The surface covered by the binder, on bacterial 50S ribosomal protein L17, consisted of several β-strands, a long loop near the C-terminus and a small part of one helix.

Target sequence: MRHRRRYKKLRRYSEHRLSMLRTLFKNILNSPKLEIVTTLARAKALVNYSSKYITFAKKAAKIKELLNNAPEEEKNKLKTQLVNFSRKMYSVLRDRKMVKALIDLGVVLNSAKKGESGSVGGYFKIYKLGFRRGDAAPVALVKLVS

The starting design, a helical minibinder of 72 residues: EMSQEEKMDAMADLLNSGKYSYEEIKAYMDAIGFDFEGYLIDMGAEDEESREKLISVFGMTEEQIDALFAAQ

Here is the predicted structure of the unmutated complex.
């Protein structure tokens, strides 16, 4: 019951917030430098939201690597796992080219051994971009570290 | 009339597009009434990392940065 009430209230905010976070995630992946400028609050939310999809990409990239040399009896299981991770990424990105690009990023991150400690947010760096003297909300540069 | 938050969002959109030079962004921000030079002075004066972002994020040259701080 407690989770159900919290879910209903957060679902309203979560729908609008999730839409914004999906857009930010797509924008950072489409950026040539893998970086975007946004408010500091949105930057922190983006990191929390997107880190699991980066982990899915790393897992999908590993499965693709294993498929190159897998015995035939294991190929069907690996292909099913790859499809499952790809669908999870597609549910957010809604673009097959972006899913492919995200998996390709997973290959790069695996080679650099990013995220091996299991640290959430280990894929991003947030740089504060100055504060005005009591003016607007702080902005930040969010970079996907590859 | 745009709020300060709306002006900051416009700045972020221009930067994220990757299509505009520093001078073009400055011209737009000036036109909507944002104190862009004041913002950049404050950011660049905060620390060396923030000053470097004037180049890497806003596309300023060293000459433009020097002129910015020389203008008081």
């Amino acid at each position: 019951m407690r989770h159900r009430r919290r879910y209903k209230k957060l679902r309203r905010y979560s729908e609008h917030r999730l839409s914004m976070l999906r857009t930010l995630f797509k924008n950072i992946l489409n950026s040539p430098k893998l970086e975007i400028v946004t408010t500091l609050a949105r930057a922190k939310a983006l990191v929390n939201y997107s880190s699991k999809y980066i982990t899915f990409a790393k897992k999908a990239a590993k499965i693709k690597e294993l498929l190159n040399n897998a015995p035939e009896e294991e190929k069907n299981k690996l292909k099913t796992q790859l499809v499952n991770f790809s669908r999870k990424m597609y549910s957010v990105l809604r673009d097959r080219k972006m899913v492919k690009a995200l998996i390709d990023l997973g290959v790069v991150l695996n080679s650099a051994k990013k995220g091996e400690s299991g640290s959430v947010g280990g894929y991003f760096k947030i740089y504060k971009l100055g504060f005005r003297r009591g003016d607007a909300a702080p902005v930040a540069l969010v970079k996907l570290v590859s | 009339e745009m709020s300060q938050e709306e002006k900051m969002d416009a700045m972020a959109d221009l930067l994220n597009s990757g299509k505009y030079s520093y001078e073009e962004i400055k011209a737009y921000m000036d036109a909507i009434g944002f104190d862009f030079e004041g913002y950049l002075i404050d950011m660049g004066a905060e620390d060396e990392e923030s000053r470097e972002k004037l180049i890497s994020v806003f596309g300023m040259t060293e000459e433009q940065i020097d002129a910015l701080f020389a203008a008081q």

All structures and outcomes here were computed rather than measured, so every statement about binding is a prediction drawn from a modeled interface. Each variant was compared with the baseline, the best design up to that point. At the outset this was the starting design, which the model could not place reliably on the target.

## Variant 1: Y39N

Y39N, in the binder's third helix, lowered predicted affinity. A large aromatic side chain gave way to a small amide, but neither design had a dependable position on the target, so no particular contact could be blamed.

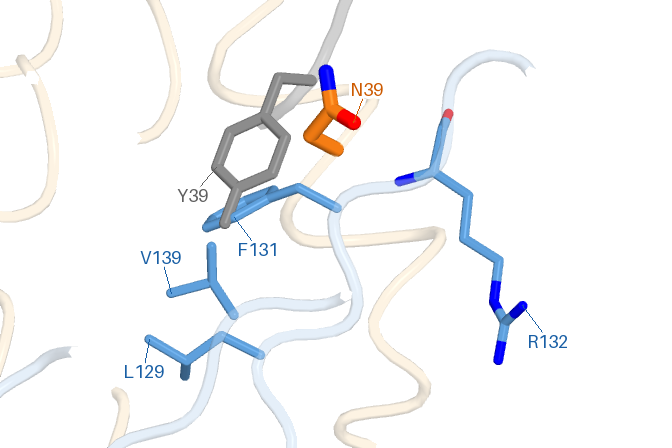
Y39N is shown near target L129, F131, R132 and V139, with the old side chain gray, the new one orange and target residues blue. In every panel, a dashed line is a polar contact in that particular model; a bond that most other predictions lack is treated as absent in the text.

## Variant 2: L15F

L15F, in the first helix, made a poorer predicted binder. Phenylalanine kept the position hydrophobic while adding a rigid ring. The binding mode remained uncertain, leaving the decline unexplained.

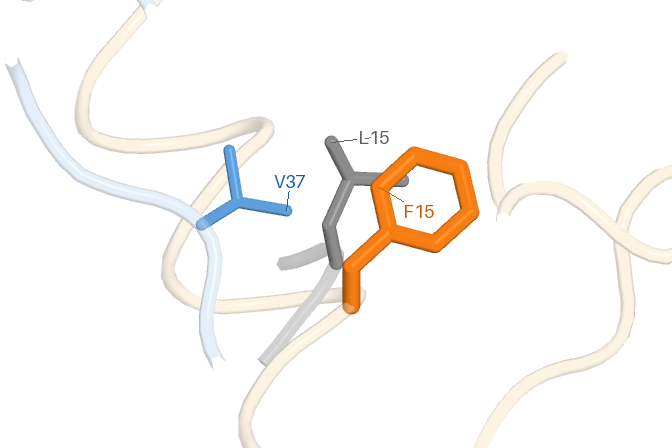
L15F is shown beside target V37.

## Variant 3: Q4K

Q4K left predicted affinity about the same. The lysine added a positive charge near the start of the first helix but found no consistent partner on the target. The starting design stayed as the baseline.

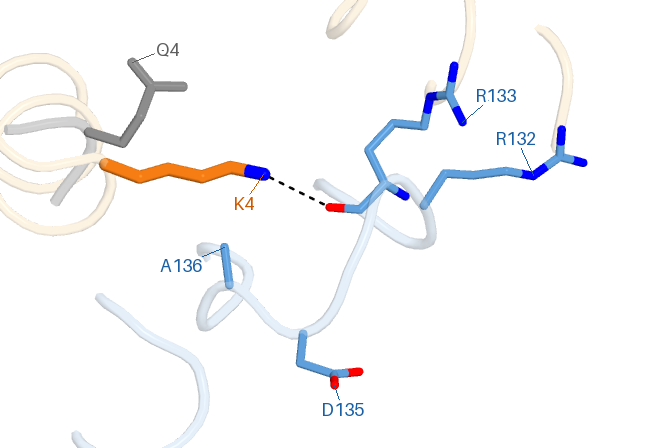
Q4K is shown with target R132, R133, D135 and A136.

## Variant 4: D35Y

With D35Y, the design was less likely to bind, by the model. The replacement removed a negative charge from a binder loop, a possible drawback against so basic a target, although no trustworthy contacts were available to support that inference.

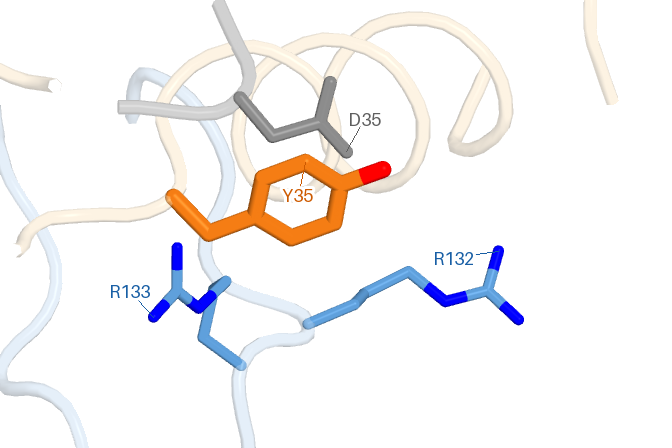
D35Y is shown near target R132 and R133.

## Variant 5: E5M/M11F/V57T

Predicted affinity was lower for E5M/M11F/V57T. The first helix lost a charge and gained an aromatic ring, while a hydrophobic position in the fourth helix became more polar. The complex was still unresolved, and the three effects could not be separated.

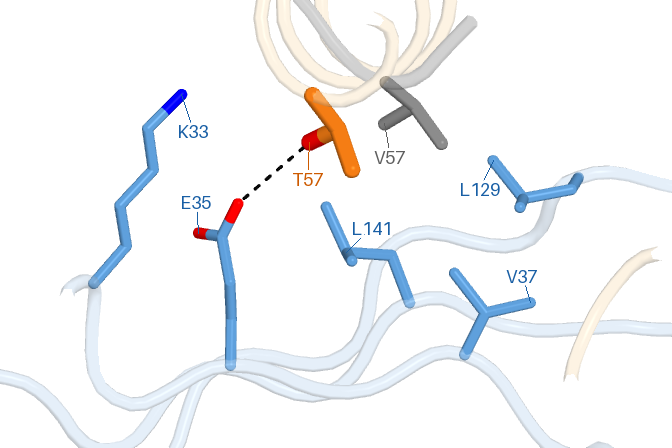
V57T is shown with target K33, E35, V37, L129 and L141.

## Variant 6: L15E/D42M/E49F

L15E/D42M/E49F was a poorer predicted binder. It put an acid in place of a hydrophobic residue in the first helix and did the reverse in the third and fourth. This redistribution of charge produced no reliable docking arrangement to interpret.

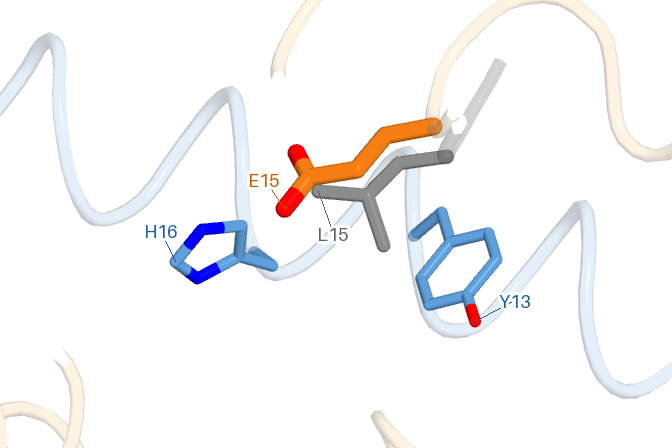
L15E is shown near target Y13 and H16, with the old binder superimposed on the new pose.

## Variant 7: M8Q

M8Q raised predicted affinity, and the binder now took up a well-defined position. From the first helix, Q8 hydrogen-bonded to the backbone of target A137 and rested against target V139. Glutamine has roughly the reach of methionine but ends in an amide, and its directional bond to the target loop plausibly fixed the binder's orientation. This variant became the baseline.

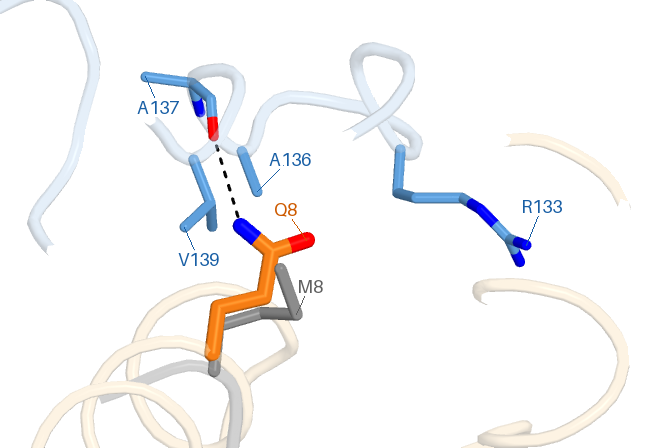
M8Q is shown with target R133, A136, A137 and V139.

## Variant 8: Q8F/D42I/S50N

Q8F/D42I/S50N had much lower predicted affinity and no settled placement. Phenylalanine could not reproduce the hydrogen bond from Q8 to target A137. In the third helix, binder D42 had lain against target F131 and formed a salt bridge with target R133, a pairing unavailable to isoleucine. Binder S50, in the fourth helix, had made no lasting contact. The polar losses were likely causes, but no replacement was isolated.

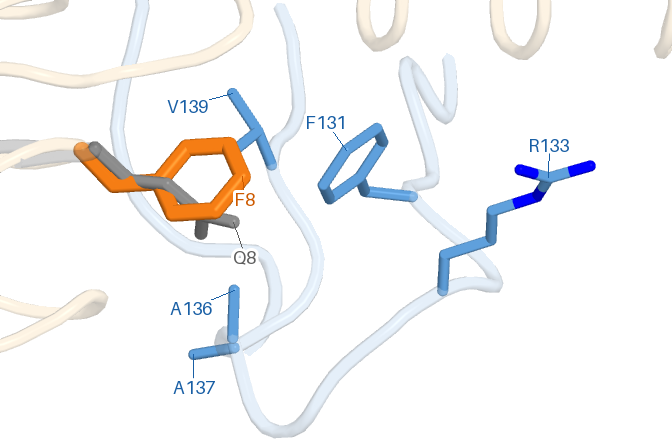
Q8F is shown with target F131, R133, A136, A137 and V139.

## Variant 9: G18K

G18K made the design far less likely to bind, by the model. Binder G18 lay in a loop and had no persistent target contact, yet the defined pose disappeared. The contacts did not explain this. Glycine permits backbone angles that are costly for other residues, so lysine may have strained the turn after the first helix.

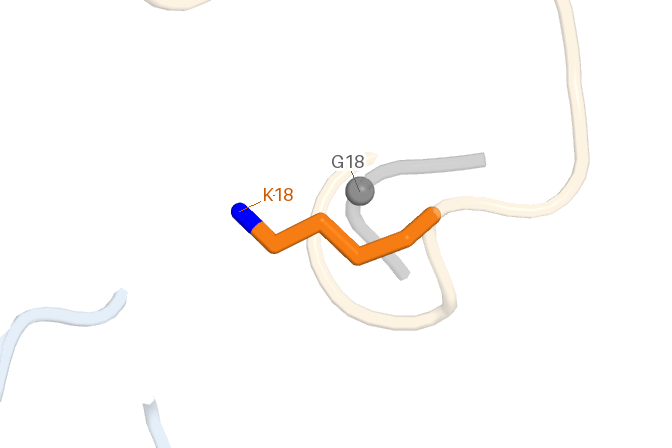
G18K is shown with no target residue close enough to be drawn.

## Variant 10: V57W

Predicted affinity fell sharply with V57W. Valine in the fourth helix had made a compact hydrophobic contact with target L141, whereas the tryptophan variant could not be placed with confidence. The large indole ring probably needed more room than the strand surface allowed.

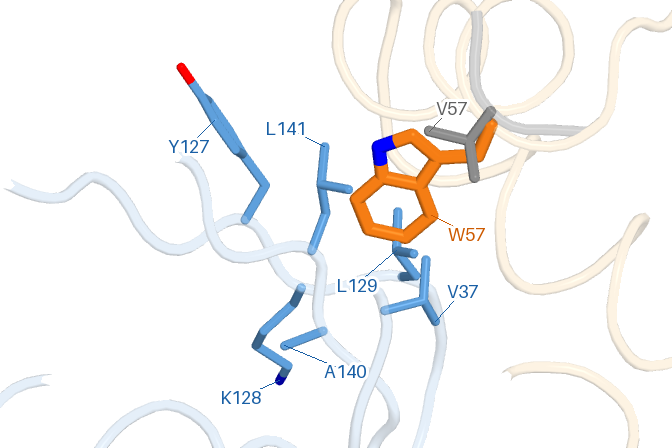
V57W is shown with target V37, Y127, K128, L129, A140 and L141, with the variant superimposed on the earlier design's pose.

## Variant 11: K53L

K53L was a much poorer predicted binder, with no dependable pose. Binder K53, in the fourth helix, had lain across target Y127, L129 and L141. Such partners might seem to suit leucine, but lysine has a long, flexible hydrocarbon stem that can cover a nonpolar patch while its charge stays in water. Shorter, branched leucine perhaps could not span the same surface.

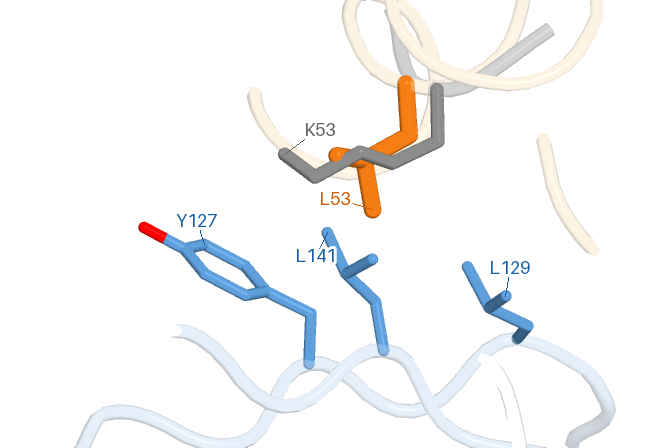
K53L is shown against target Y127, L129 and L141.

## Variant 12: D9E

D9E lowered predicted affinity. Both acids formed a salt bridge from the first helix to target R42, and binder Y39 even gained a contact with target L129 in the variant. The contacts thus gave no clear reason for the decline, though the longer glutamate may have paid more to hold its position.

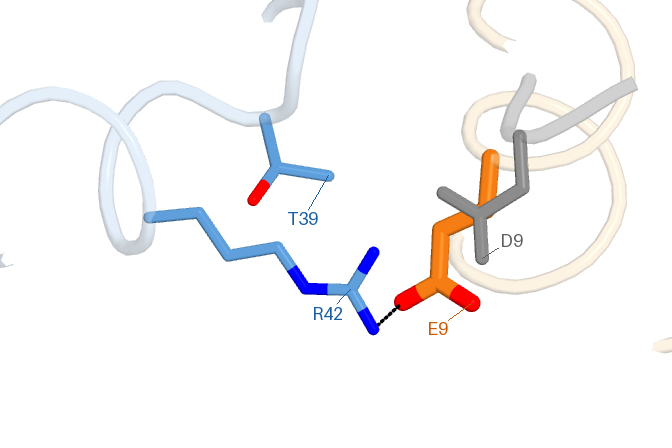
D9E is shown beside target T39 and R42.

## Variant 13: M11F

On its own, M11F made binding far less likely, by the model. Methionine in the first helix had touched target V139, and with phenylalanine the binding mode became uncertain. A rigid ring may have fitted poorly, either at the interface or within the binder, where a flexible chain could adapt.

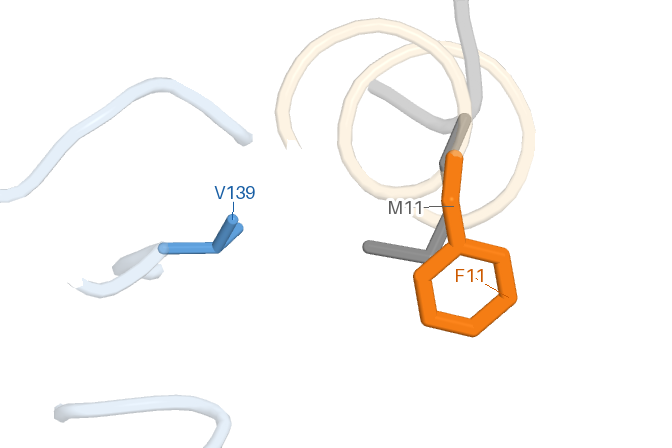
M11F is shown near target V139, with the variant overlaid on the earlier design's pose.

## Variant 14: F34Y

F34Y gave higher predicted affinity. Phenylalanine in this binder loop had no steady partner on the target, but tyrosine touched target D135 and hydrogen-bonded to it. The added hydroxyl, a good donor for a carboxylate, probably accounted for the gain.

Nearby contacts shifted as well. Binder Q8 reached target D135 and bonded to the backbone of A136, which binder E5 also touched. Binder Q4 left target R133 and A136, and binder G38 lost its backbone hydrogen bond to R133. The baseline now carried M8Q/F34Y.

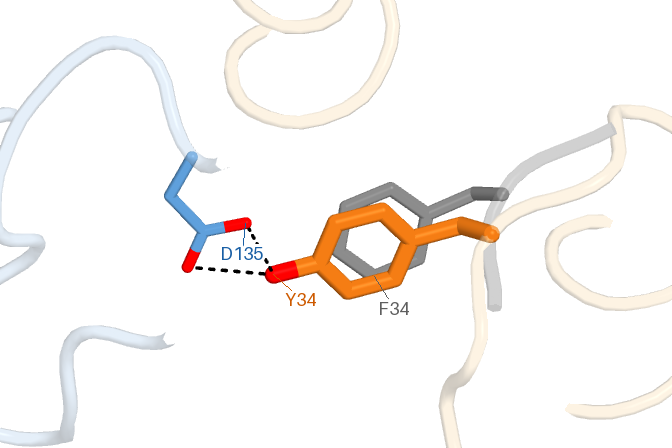
F34Y is shown beside target D135.

## Variant 15: E5L/N16D/M43L

E5L/N16D/M43L greatly reduced predicted affinity and left the binder without a reliable position. In the first helix, E5 had touched target A136, while N16 had contacted target I36 and V37 and hydrogen-bonded to the V37 backbone. In the third, M43 had met target L129. Aspartate lacks asparagine's amide donor and would bring a charge to a nonpolar patch, a plausible liability, but either leucine could also have contributed.

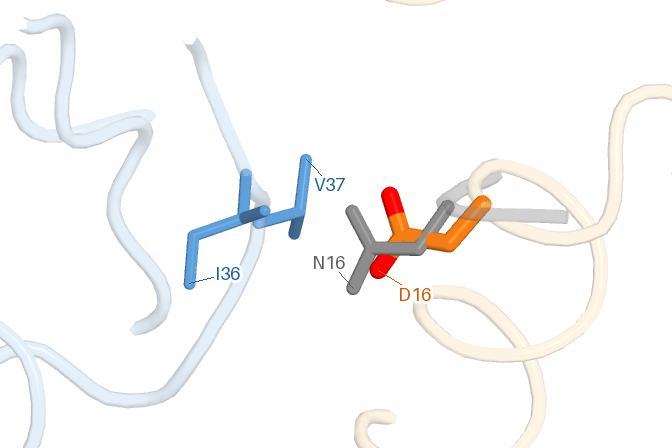
N16D is shown near target I36 and V37, with the variant superimposed on the earlier design's pose.

## Variant 16: Q4I

Q4I produced a much poorer predicted binder. Glutamine had rested against target G134, whereas isoleucine only grazed target D135 and A136. Binder E5 lost its contact with A136, and binder Q8 lost both its contact with D135 and its bond to the A136 backbone. A branched, nonpolar side chain apparently sat badly against this loop and disturbed the next turn of the helix.

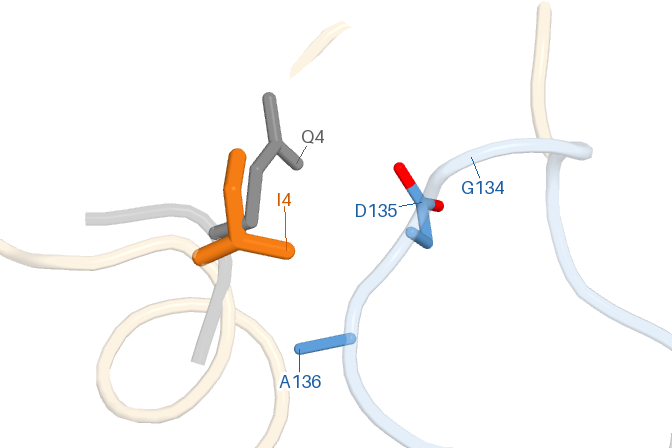
Q4I is shown with target G134, D135 and A136.

## Variant 17: A12I/Y39M/D42S

Predicted affinity was higher with A12I/Y39M/D42S. In the first helix, isoleucine kept alanine's contact with target V37 and extended to T38. In the third, Y39 had bonded to the backbone of target L129 and touched G130 and R132; methionine gave up that bond and lay along G130, F131 and R132. Serine exchanged the salt bridge that binder D42 had by then formed with target R132 for a hydrogen bond to the F131 backbone.

Binder Q4 and Q8 both gained hydrogen bonds to target D135, while binder E5 lost its contact with A136, Q8 its bond to the A136 backbone, and M11 its contact with V139. A closer overall fit may have outweighed these losses, though no single replacement could be credited. All three joined the baseline.

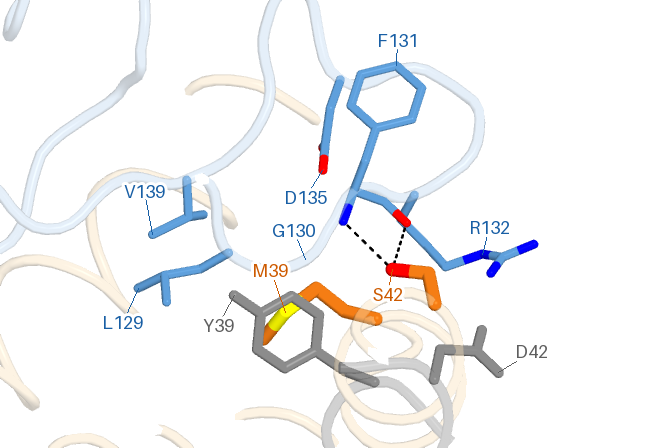
Y39M and D42S are shown with target L129, G130, F131, R132, D135 and V139.

## Variant 18: Q4E

The Q4E variant was less likely to bind, by the model. Binder Q4 had touched target G134 and D135 and hydrogen-bonded to D135 and the R133 backbone. Glutamate instead formed a salt bridge with target R132. Binder M11 regained target V139, but binder Q8 no longer lay against D135, and Y34 lost both its contact and its bond there. Placing an acid in place of a donor near D135 probably disrupted more than the salt bridge repaid.

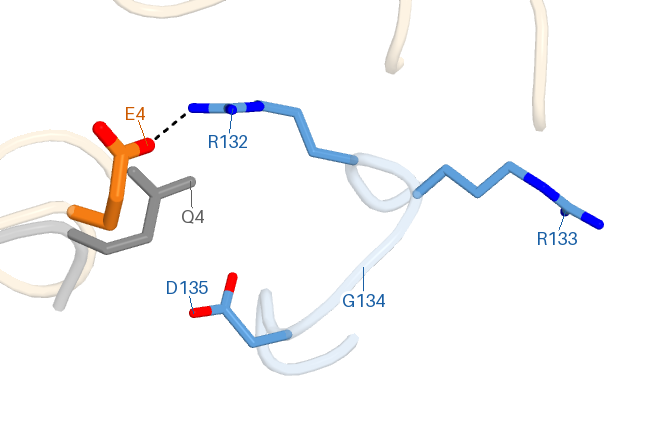
Q4E is shown with target R132, R133, G134 and D135.

## The final design

The best design was variant 17, carrying M8Q/A12I/F34Y/Y39M/D42S. It was a far better predicted binder than the starting design and had a confidently modeled interface.

Final sequence: EMSQEEKQDAMIDLLNSGKYSYEEIKAYMDAIGYDFEGMLISMGAEDEESREKLISVFGMTEEQIDALFAAQ

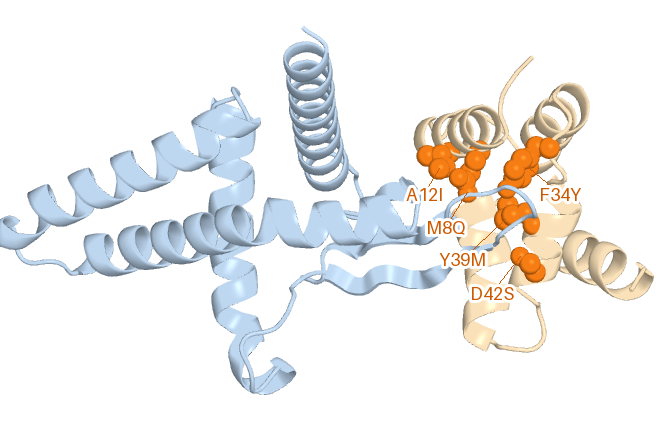
The whole final complex is shown with the target pale blue, the binder pale orange and side chains that differ from the start as orange spheres.

## What the predictions favored

At the target loop, the predictions favored neutral hydrogen-bond donors. Binder Q4, Q8 and Y34 converged on target D135, with Q4 and Q8 also bonding to the backbones of R133 and A137. Binder M39, S42 and the G38 backbone engaged target G130 to R132. Acids met the target's arginines, with binder E5 and D9 paired to R42 and binder D35 to R132.

On the strands, the preference was for compact or flexible side chains with nonpolar surface. Binder I12, L15 and N16 gathered around target V37, with N16 adding a backbone hydrogen bond. Binder M43, E49, K53, V57 and F58 together covered target Y127, L129 and L141.

The predictions argued against large rings at binder positions 11 and 57, leucine at 53, a longer acid at 9, isoleucine or glutamate at 4, and lysine in place of the loop glycine at 18. Added bulk or a new salt bridge was no guarantee of higher predicted affinity, and the model favored side chains that left the hydrogen bonds around target D135 intact.